Scientist: An aspartate stands out beside a hydrophobic patch on our target, the Calx-beta domain of human adhesion G-protein coupled receptor V1.

The target sequence is: QLIIIANDDAFGTLQLSAPIVRVAENHVGPIINVTRTGGAFADVSVKFKAVPITAIAGEDYSIASSDVVLLEGETSKAVPIYVINDIYPELEESFLVQLM

The starting nanobody, numbered sequentially, is: QVQLQESGGGLVQAGGSLRLSCAASRSLGSDDTVNWYRQPPGMQRELVATITGGGSTDYADSVKGRFTISRDRARNTVYLQMNSLKPEDTGVYYCNAWVTTEYGYVKLGYWGQGTQVTVSS

Predicted structure:
């Protein structure tokens, strides 16, 4: 009988789940995820930033943390950015999410 | 790529002291954080103490004044000095380290296997 012991420290590759996401101003919940491909070894933390274009932080979106943490085995985790419900629903506003 | 090994646990009478050690398999950098967690019987793992690479420390309210986290960079070891131990301090104590990768903005989290602390009344 053959016993094979494999040591694989594949931490994976991190990326945002989509290049562009459009959501309604009254959207509830996550809007974009960080995905981990090619491995899921160890916990991983990655920093991100939100760069305003026309949207204003604290008025149009909020950020709960500057980090996204994926636990060992997790391949997707929500970026903690949330849309703030706007009383002016006809204005389209945008911001950029970057993994730093 | 980093291995963490806890030691120093055991059985101790209430009011006693123990020092836990967390030895890292390689040196940790100035941006690397080490945490002690504990898991009491039948309960969730909870954060006990934190030491940053810069030496800043923080503690759970339940252990402030009784526990001290410290580090010995020459030995790649972080300590948790536990004084005035109570039965409610009983649990498995885990070492956790966040290590900054070459990308700077990505950190990897490592866990030790844990060491049992039992405080008898």
């Amino acid at each position: 009988q053959l016993i094979i012991i494999a040591n694989d420290d594949a931490f994976g590759t991190l990326q945002l789940s989509a290049p562009i996401v459009r959501v309604a101003e009254n959207h509830v919940g996550p809007i974009i995820n960080v995905t981990r491909t090619g491995g899921a070894f160890a916990d991983v933390s990655v920093k991100f930033k939100a760069v305003p274009i026309t949207a204003i932080a604290g008025e149009d979106y909020s950020i709960a943390s500057s980090d996204v943490v994926l636990l060992e085995g997790e391949t997707s985790k929500a970026v903690p950015i949330y849309v703030i419900n706007d009383i002016y629903p006809e204005l389209e506003e945008s911001f950029l999410v970057q993994l730093m | 790529q980093v291995q963490l090994q806890e030691s120093g646990g055991g059985l101790v009478q209430a009011g006693g002291s123990l020092r836990l050690s967390c030895a890292a398999s390689r040196s940790l950098g100035s941006d690397d954080t080490v945490n002690w967690y504990r898991q009491p019987p039948g309960m969730q793992r909870e954060l006990v103490a934190t030491i940053t690479g810069g030496g800043s420390t923080d503690y759970a309210d339940s252990v402030k004044g009784r526990f001290t986290i410290s580090r010995d960079r020459a030995r790649n070891t972080v300590y948790l000095q536990m004084n005035s131990l109570k039965p409610e301090d009983t649990g498995v104590y885990y070492c956790n380290a966040w290590v900054t990768t070459e990308y700077g903005y990505v950190k990897l989290g490592y866990w030790g296997q844990g060491t049992q602390v039992t405080v008898s009344s």

How do they meet?

Colleague: Every structure and outcome here is a computed prediction, not a laboratory measurement. The binder's CDR3 loop lies along a target strand, its residues 105, 107 and 109 making backbone hydrogen bonds to target Lys47, Ser45 and that aspartate, Asp43. Binder Trp98 rests against the strand, and framework Trp111 also hydrogen-bonds to Asp43.

Scientist: Take binder Tyr105 to Trp and Gly109 to Leu. Both make those backbone bonds, and the tyrosine touches target Met100. Can this mutant out-bind the start?

Colleague: No, it is predicted to fall far short, with no reliable pose. Either bulkier side chain might disturb the strand pairing.

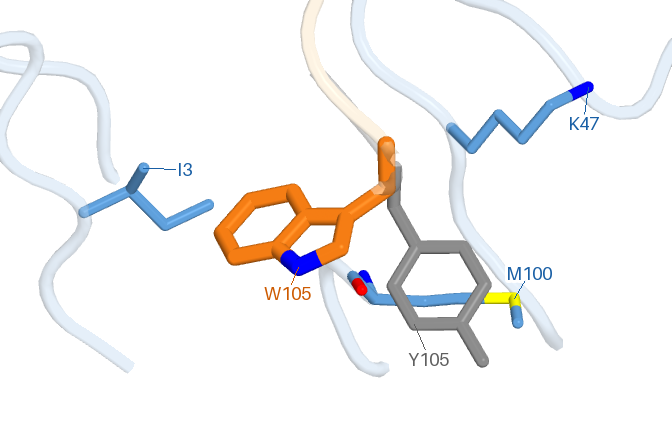
Tyr105 to Trp near target Lys47 and Met100, with the old side chain gray, the new orange and target residues blue. These views use one predicted model apiece and draw its polar contacts as dashes; some don't hold up in repeat predictions, and the text doesn't count them.

Scientist: Could Asp31 to Phe with Lys107 to Glu weaken the interaction? Asp31, in CDR1, has no steady contact; Lys107 pairs with target Ser45.

Colleague: Yes, greatly, and the prediction settles nowhere. Glutamate may be unwelcome near acidic Asp43.

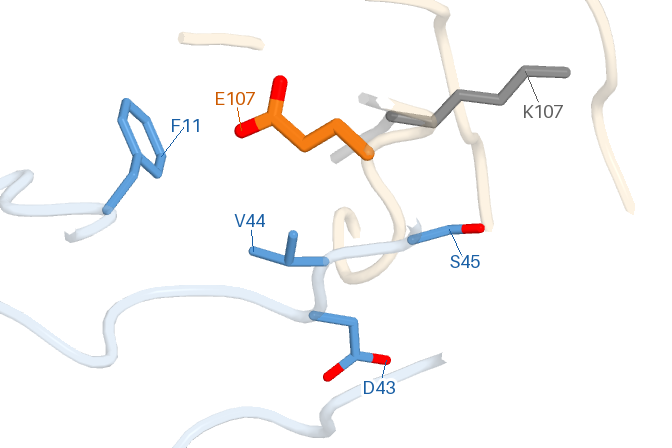
Lys107 to Glu, overlaid on the earlier pose, near target Asp43 and Ser45.

Scientist: If we swap in Tyr105 to Trp and Gly109 to His, at the partners of target Lys47 and Asp43, does the hold differ?

Colleague: Yes, the modelled hold is far poorer, without a dependable pose. Trp105 is a recurring suspect, but position 109 changes both times.

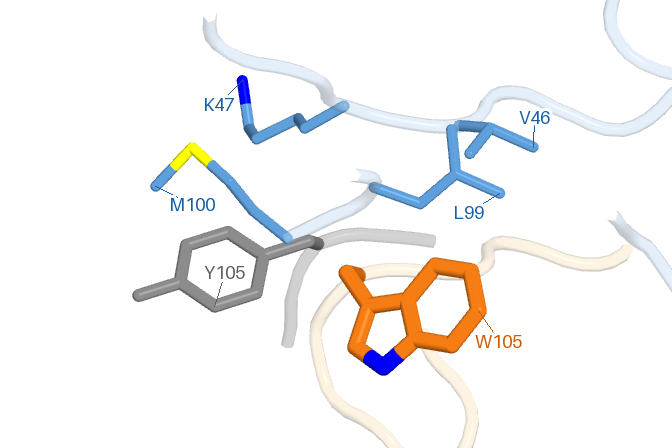
Tyr105 to Trp beside target Val46, Lys47 and Met100.

Scientist: Next come Val106 to Ile, Gly109 to Arg and Tyr110 to Phe. Val106 touches target Leu14 and Val46, Gly109 bonds to Asp43, and Tyr110 grazes Phe11. Can they beat the start?

Colleague: Yes, they are predicted to, making this the incumbent. Ile106 additionally reaches target Ile3 and Ile5, Arg109 adds a salt bridge to Asp43, and Phe110 settles against Phe11. Any could contribute.

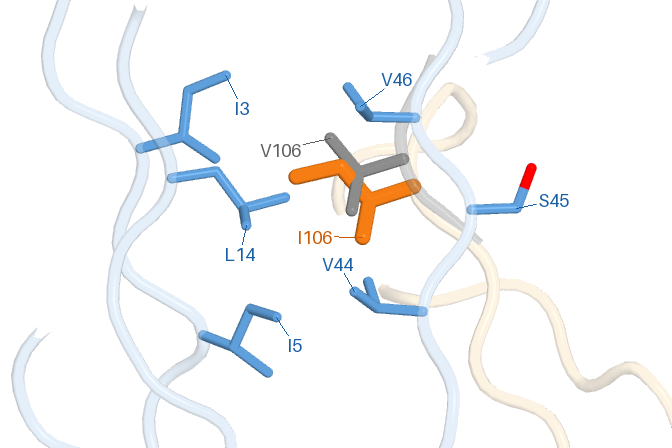
Val106 to Ile among target Ile3, Ile5, Leu14 and Val46.

Scientist: Could Ile106 to Thr with Lys107 to Arg weaken it? Ile106 sits in that hydrophobic cluster, and Lys107 pairs with target Ser45.

Colleague: Yes, predicted binding drops sharply, leaving no trustworthy pose. Arginine keeps the charge and threonine the branching, so even modest changes can matter together.

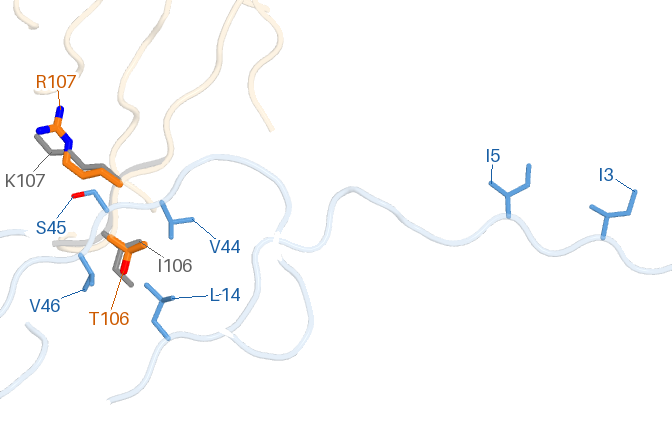
Ile106 to Thr and Lys107 to Arg near target Leu14, Ser45 and Val46.

Scientist: With Ser56 to Asp, Arg109 to Gly and Phe110 to Tyr, does the hold change? Ser56, in CDR2, lacks steady contact; the others engage target Asp43 and Phe11.

Colleague: Yes, it loosens in the prediction. Gly109 keeps the backbone bond, but the salt bridge and position 110's Phe11 contact disappear, probably explaining the decline. Asp56 gains nothing.

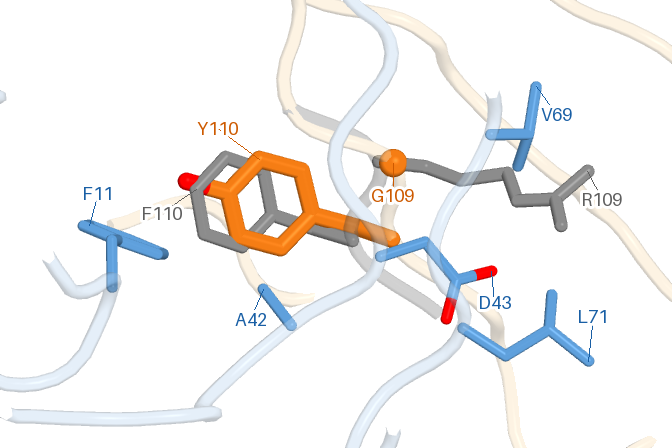
Arg109 to Gly and Phe110 to Tyr near target Phe11 and Asp43.

Scientist: Can Tyr105 to Leu, Leu108 to Ile and Arg109 to His out-bind the incumbent? Tyr105 touches target Ile3, Val46, Lys47 and Met100; Leu108 meets Phe11 and Val44; Arg109 bridges to Asp43.

Colleague: No, they are expected to trail badly, with no clear pose. Histidine, shorter and mostly neutral, probably cannot replace the bridge, though both neighbors change too.

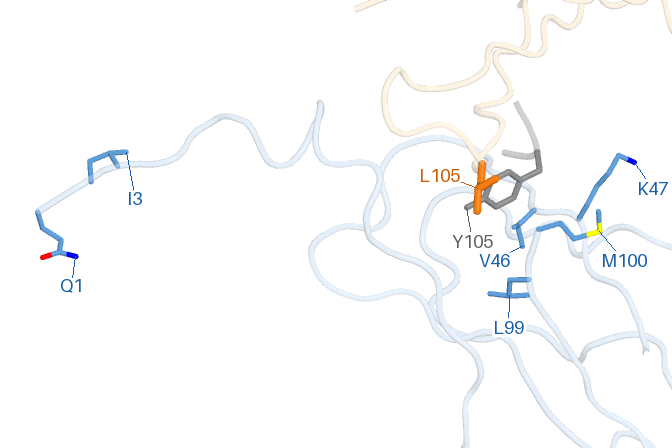
Tyr105 to Leu near target Ile3, Val46 and Met100.

Scientist: Could Leu28 to Phe with Ile106 to Thr weaken binding? CDR1's Leu28 has no steady partner, while Ile106 contacts the target's hydrophobic cluster.

Colleague: Yes, severely in the prediction, and no convincing pose emerges. Lost hydrophobic contact might matter in this setting, but Phe28 could also contribute.

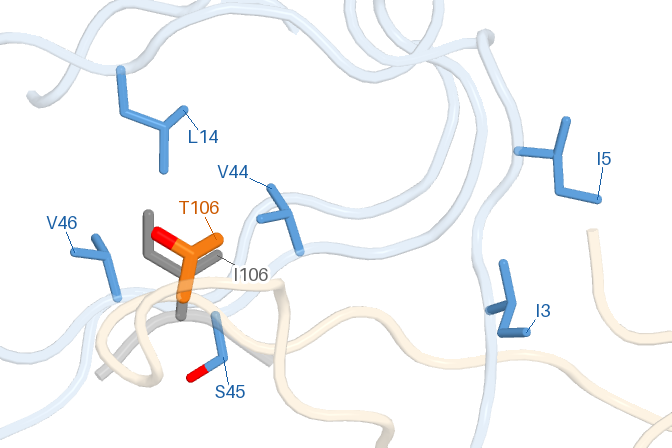
Ile106 to Thr among target Ile3, Ile5, Leu14 and Val46.

Scientist: Does the hold differ with Tyr103 to Arg and Gly104 to Pro? Tyr103 touches target Ile4 and hydrogen-bonds to its backbone; Gly104 has no lasting contact.

Colleague: Yes, the computed hold is weaker. Neither newcomer finds a partner, the pose shifts, and binder Tyr105 loses Val46, Met100 and its Lys47 bond. Removing the Ile4 contact may let the loop slip.

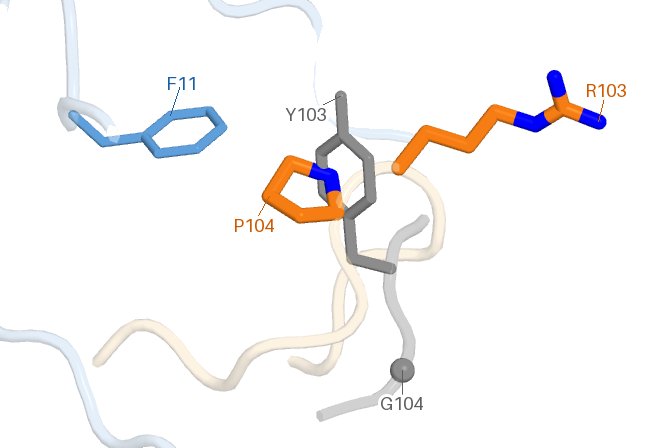
Tyr103 to Arg and Gly104 to Pro near target Phe11, with the old binder overlaid on the new pose.

Scientist: Can Lys107 to Ser with Arg109 to Asn do better? The originals pair with target Ser45 and Asp43.

Colleague: No, predicted binding is far worse, with no settled pose. Removing two positive charges near Asp43 is a plausible cause.

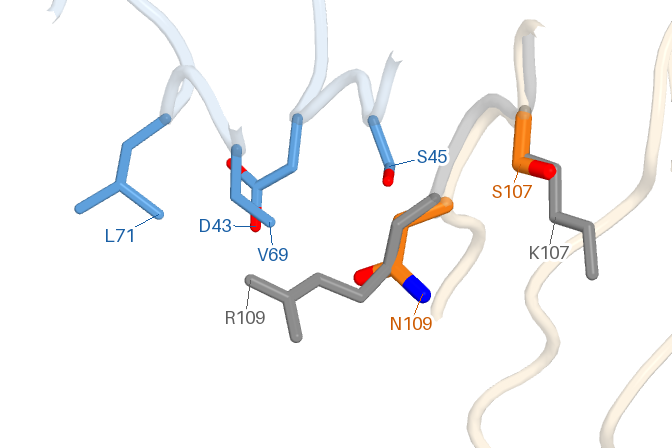
Lys107 to Ser and Arg109 to Asn near target Asp43 and Ser45.

Scientist: Could Lys107 to Phe with Arg109 to Gly, facing those same target residues, weaken the interaction?

Colleague: Yes, the predicted loss is large and the pose uncertain. Gly109 supports a pose in earlier designs, so suspicion leans toward Phe107.

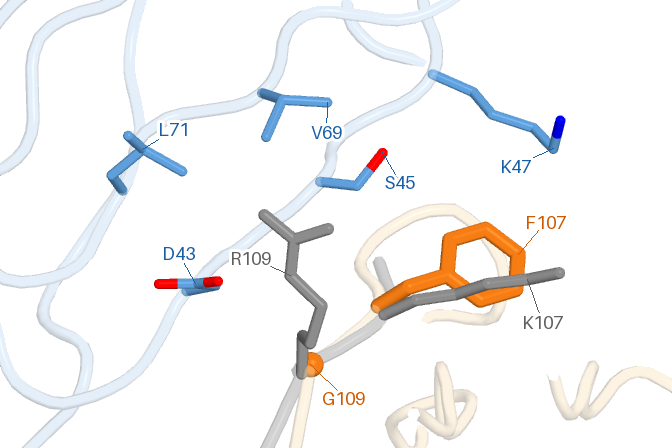
Lys107 to Phe and Arg109 to Gly near target Asp43, Ser45 and Lys47.

Scientist: Do Tyr103 to Val, Leu108 to Met and Arg109 to Leu alter the hold? Their present target partners are Ile4, Phe11 with Val44, and Asp43, respectively.

Colleague: Yes, it is modelled as far weaker, with no credible pose. Valine lacks tyrosine's hydroxyl and leucine cannot form a salt bridge; either might matter.

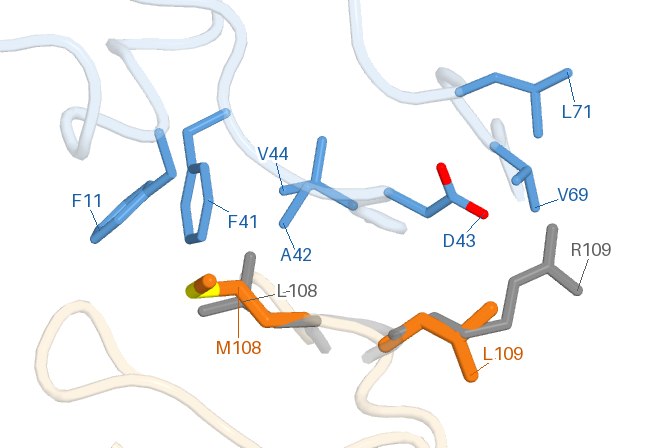
Leu108 to Met and Arg109 to Leu near target Phe11, Asp43 and Val44.

Scientist: Can Gly104 to Pro with Ile106 to Thr out-bind the incumbent? Gly104 lacks a partner; Ile106 touches target Ile3, Ile5, Leu14 and Val46.

Colleague: Yes, in the prediction, and it becomes the incumbent. Pro104 makes no steady contact, Thr106 only brushes the target strand, and Phe110 gains target Ala42. Contacts hardly explain this. Both changes lose in other company, so perhaps proline shapes the loop to suit threonine.

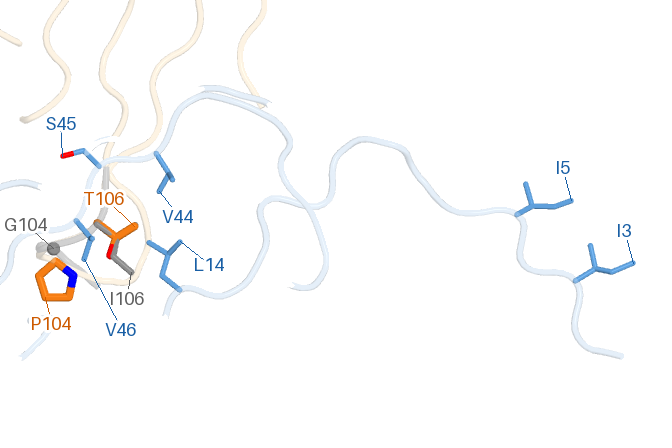
Gly104 to Pro and Ile106 to Thr, with target Val44, Ser45 and Val46.

Scientist: Could Trp98 to Gln, Tyr105 to Gln and Phe110 to Lys weaken binding? They now touch target Ser45 and Val69, Lys47 and Met100, and Phe11 and Ala42, respectively.

Colleague: Yes, drastically, with no firm pose predicted. Replacing three aromatic rings with polar chains probably sacrifices too much packing.

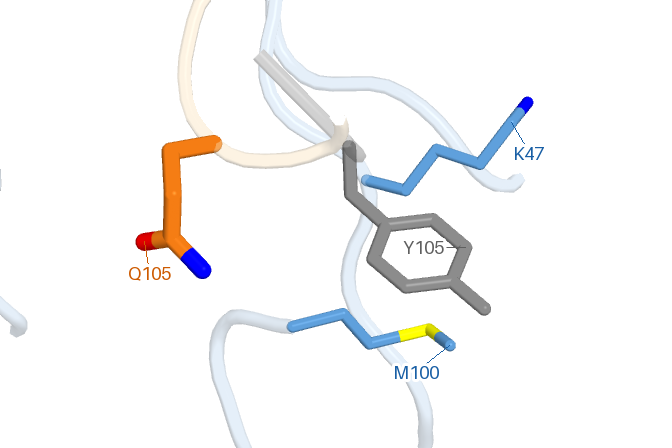
Tyr105 to Gln, overlaid on the earlier pose, near target Lys47 and Met100.

Scientist: Does the hold change with Trp98 to Asn and Thr106 to His? Trp98 covers target Ser45 and Val69; Thr106 skims Val44 through Val46.

Colleague: Yes, it is expected to be far poorer, and the placement is unresolved. Both mutants lacking Trp98 fare badly, hinting that its broad ring matters, though neither isolates it.

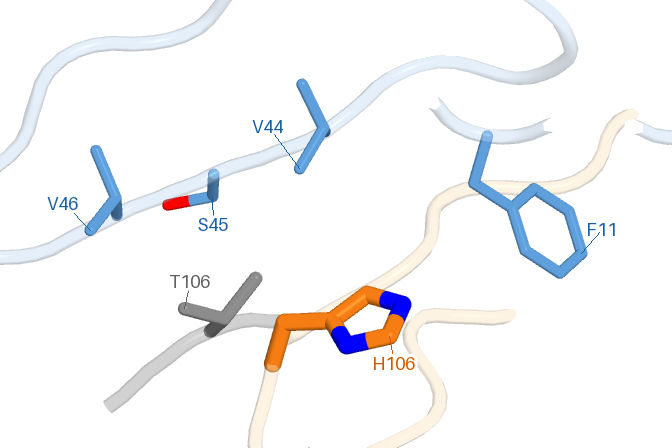
Thr106 to His, overlaid on the earlier pose, near target Val44, Ser45 and Val46.

Scientist: Can Thr33 to Glu with Leu108 to Tyr beat the incumbent? CDR1's Thr33 has no steady contact; Leu108 lies against target Phe11 and Val44.

Colleague: Yes, predicted binding improves, giving a new incumbent. Tyr108 keeps both partners, and Trp98 regains contact with Asp43. The ring may cover this hydrophobic patch better, although Glu33, without steady contact, could act indirectly.

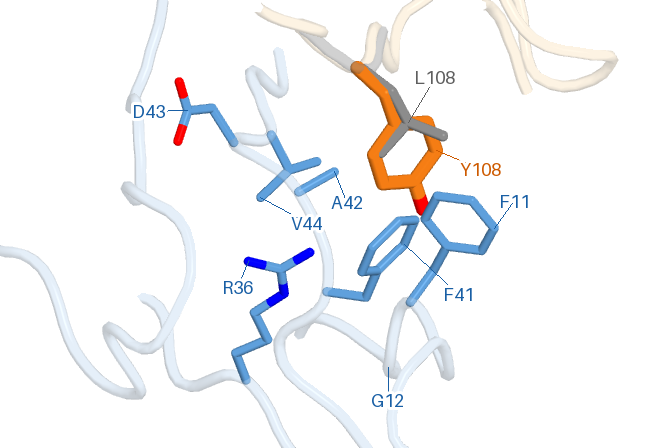
Leu108 to Tyr near target Phe11, Phe41 and Val44.

Scientist: Could Thr106 to Val with Tyr108 to Leu weaken it? Thr106 grazes the target strand, and Tyr108 meets Phe11 and Val44.

Colleague: Yes, it likely does, by prediction. Val106 reaches target Ile3, Ile5 and Val46, and Leu108 adds Ile5, but binder Gln1 loses Phe41 and Trp98 loses Asp43. Gains in one place may cost fit elsewhere.

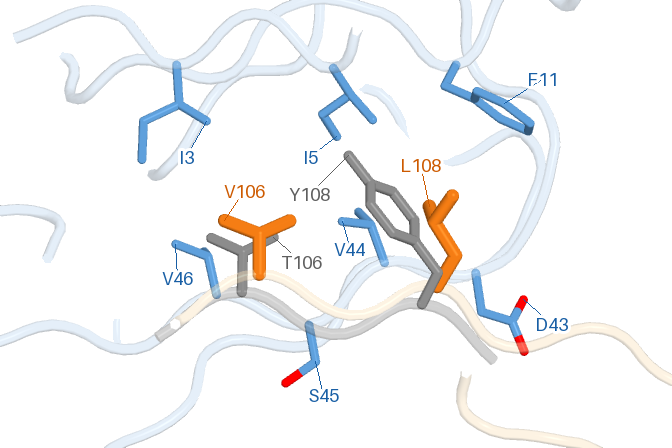
Thr106 to Val and Tyr108 to Leu near target Ile3, Ile5 and Phe11.

Scientist: With Tyr108 to Leu and Arg109 to Trp, does the hold differ? These cover target Phe11 and Val44 and bridge to Asp43.

Colleague: Yes, the computed hold is far worse, with no assured pose. Leu108 is tolerated in other designs, so bulky, uncharged Trp109 is the likelier cause.

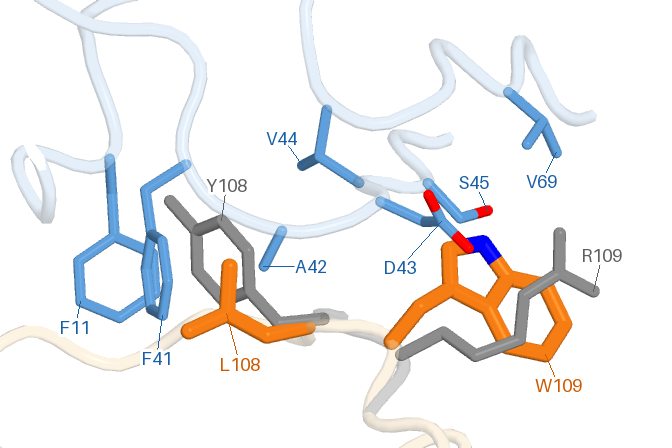
Tyr108 to Leu and Arg109 to Trp, overlaid on the earlier pose, near target Phe11 and Asp43.

Scientist: Can Tyr105 to Asp with Thr106 to Tyr out-bind the incumbent? Tyr105 engages target Lys47 and Met100; Thr106 lightly touches the strand.

Colleague: No, it is predicted to fall short. Tyr106 hydrogen-bonds to target Leu14's backbone and touches Leu14, Val44 and Val46. But Asp105 loses the Lys47 bond and scarcely reaches Met100, which may outweigh those gains.

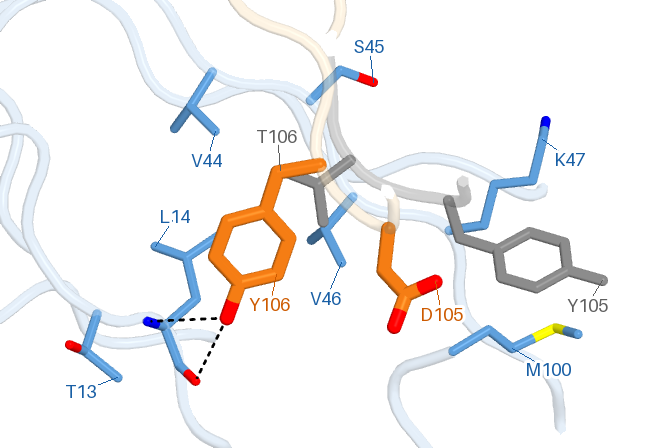
Tyr105 to Asp and Thr106 to Tyr near target Leu14, Lys47 and Met100.

Scientist: Which design is best overall?

Colleague: The one carrying Glu33, Pro104, Thr106, Tyr108, Arg109 and Phe110. It is predicted to bind far better than the start, with moderate confidence in its interface.

Its sequence is: QVQLQESGGGLVQAGGSLRLSCAASRSLGSDDEVNWYRQPPGMQRELVATITGGGSTDYADSVKGRFTISRDRARNTVYLQMNSLKPEDTGVYYCNAWVTTEYPYTKYRFWGQGTQVTVSS

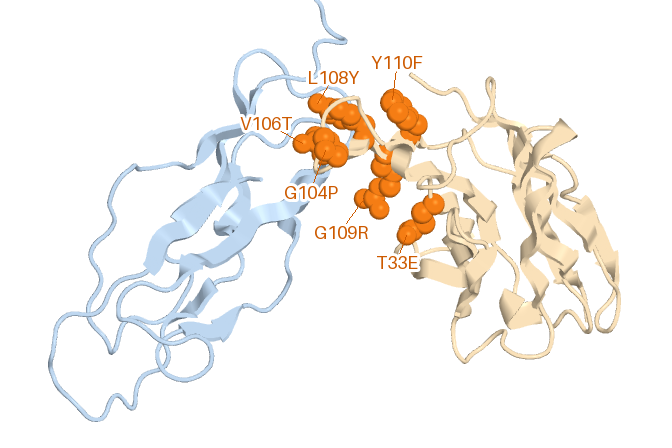
The final complex, with the target pale blue, the binder pale orange and changed side chains as orange spheres.

Scientist: So what does this target want?

Colleague: The predictions favor a CDR3 whose residues 105, 107 and 109 pair with the backbone of target Lys47, Ser45 and Asp43. They favor lysine at 107 and arginine at 109, with Trp111 also bonding to Asp43. Aromatic binder residues supply the packing: Trp98 over the strand and Val69, Tyr105 against Met100, and Tyr108 and Phe110 around Phe11. Position 106 depends on context, with threonine favored alongside Pro104.

Most evidence comes from combined changes, but the predictions argue against replacing Trp98, Tyr105 or Lys107, putting bulky uncharged residues at 109, or chasing extra hydrophobic contacts at the expense of the strand pairing.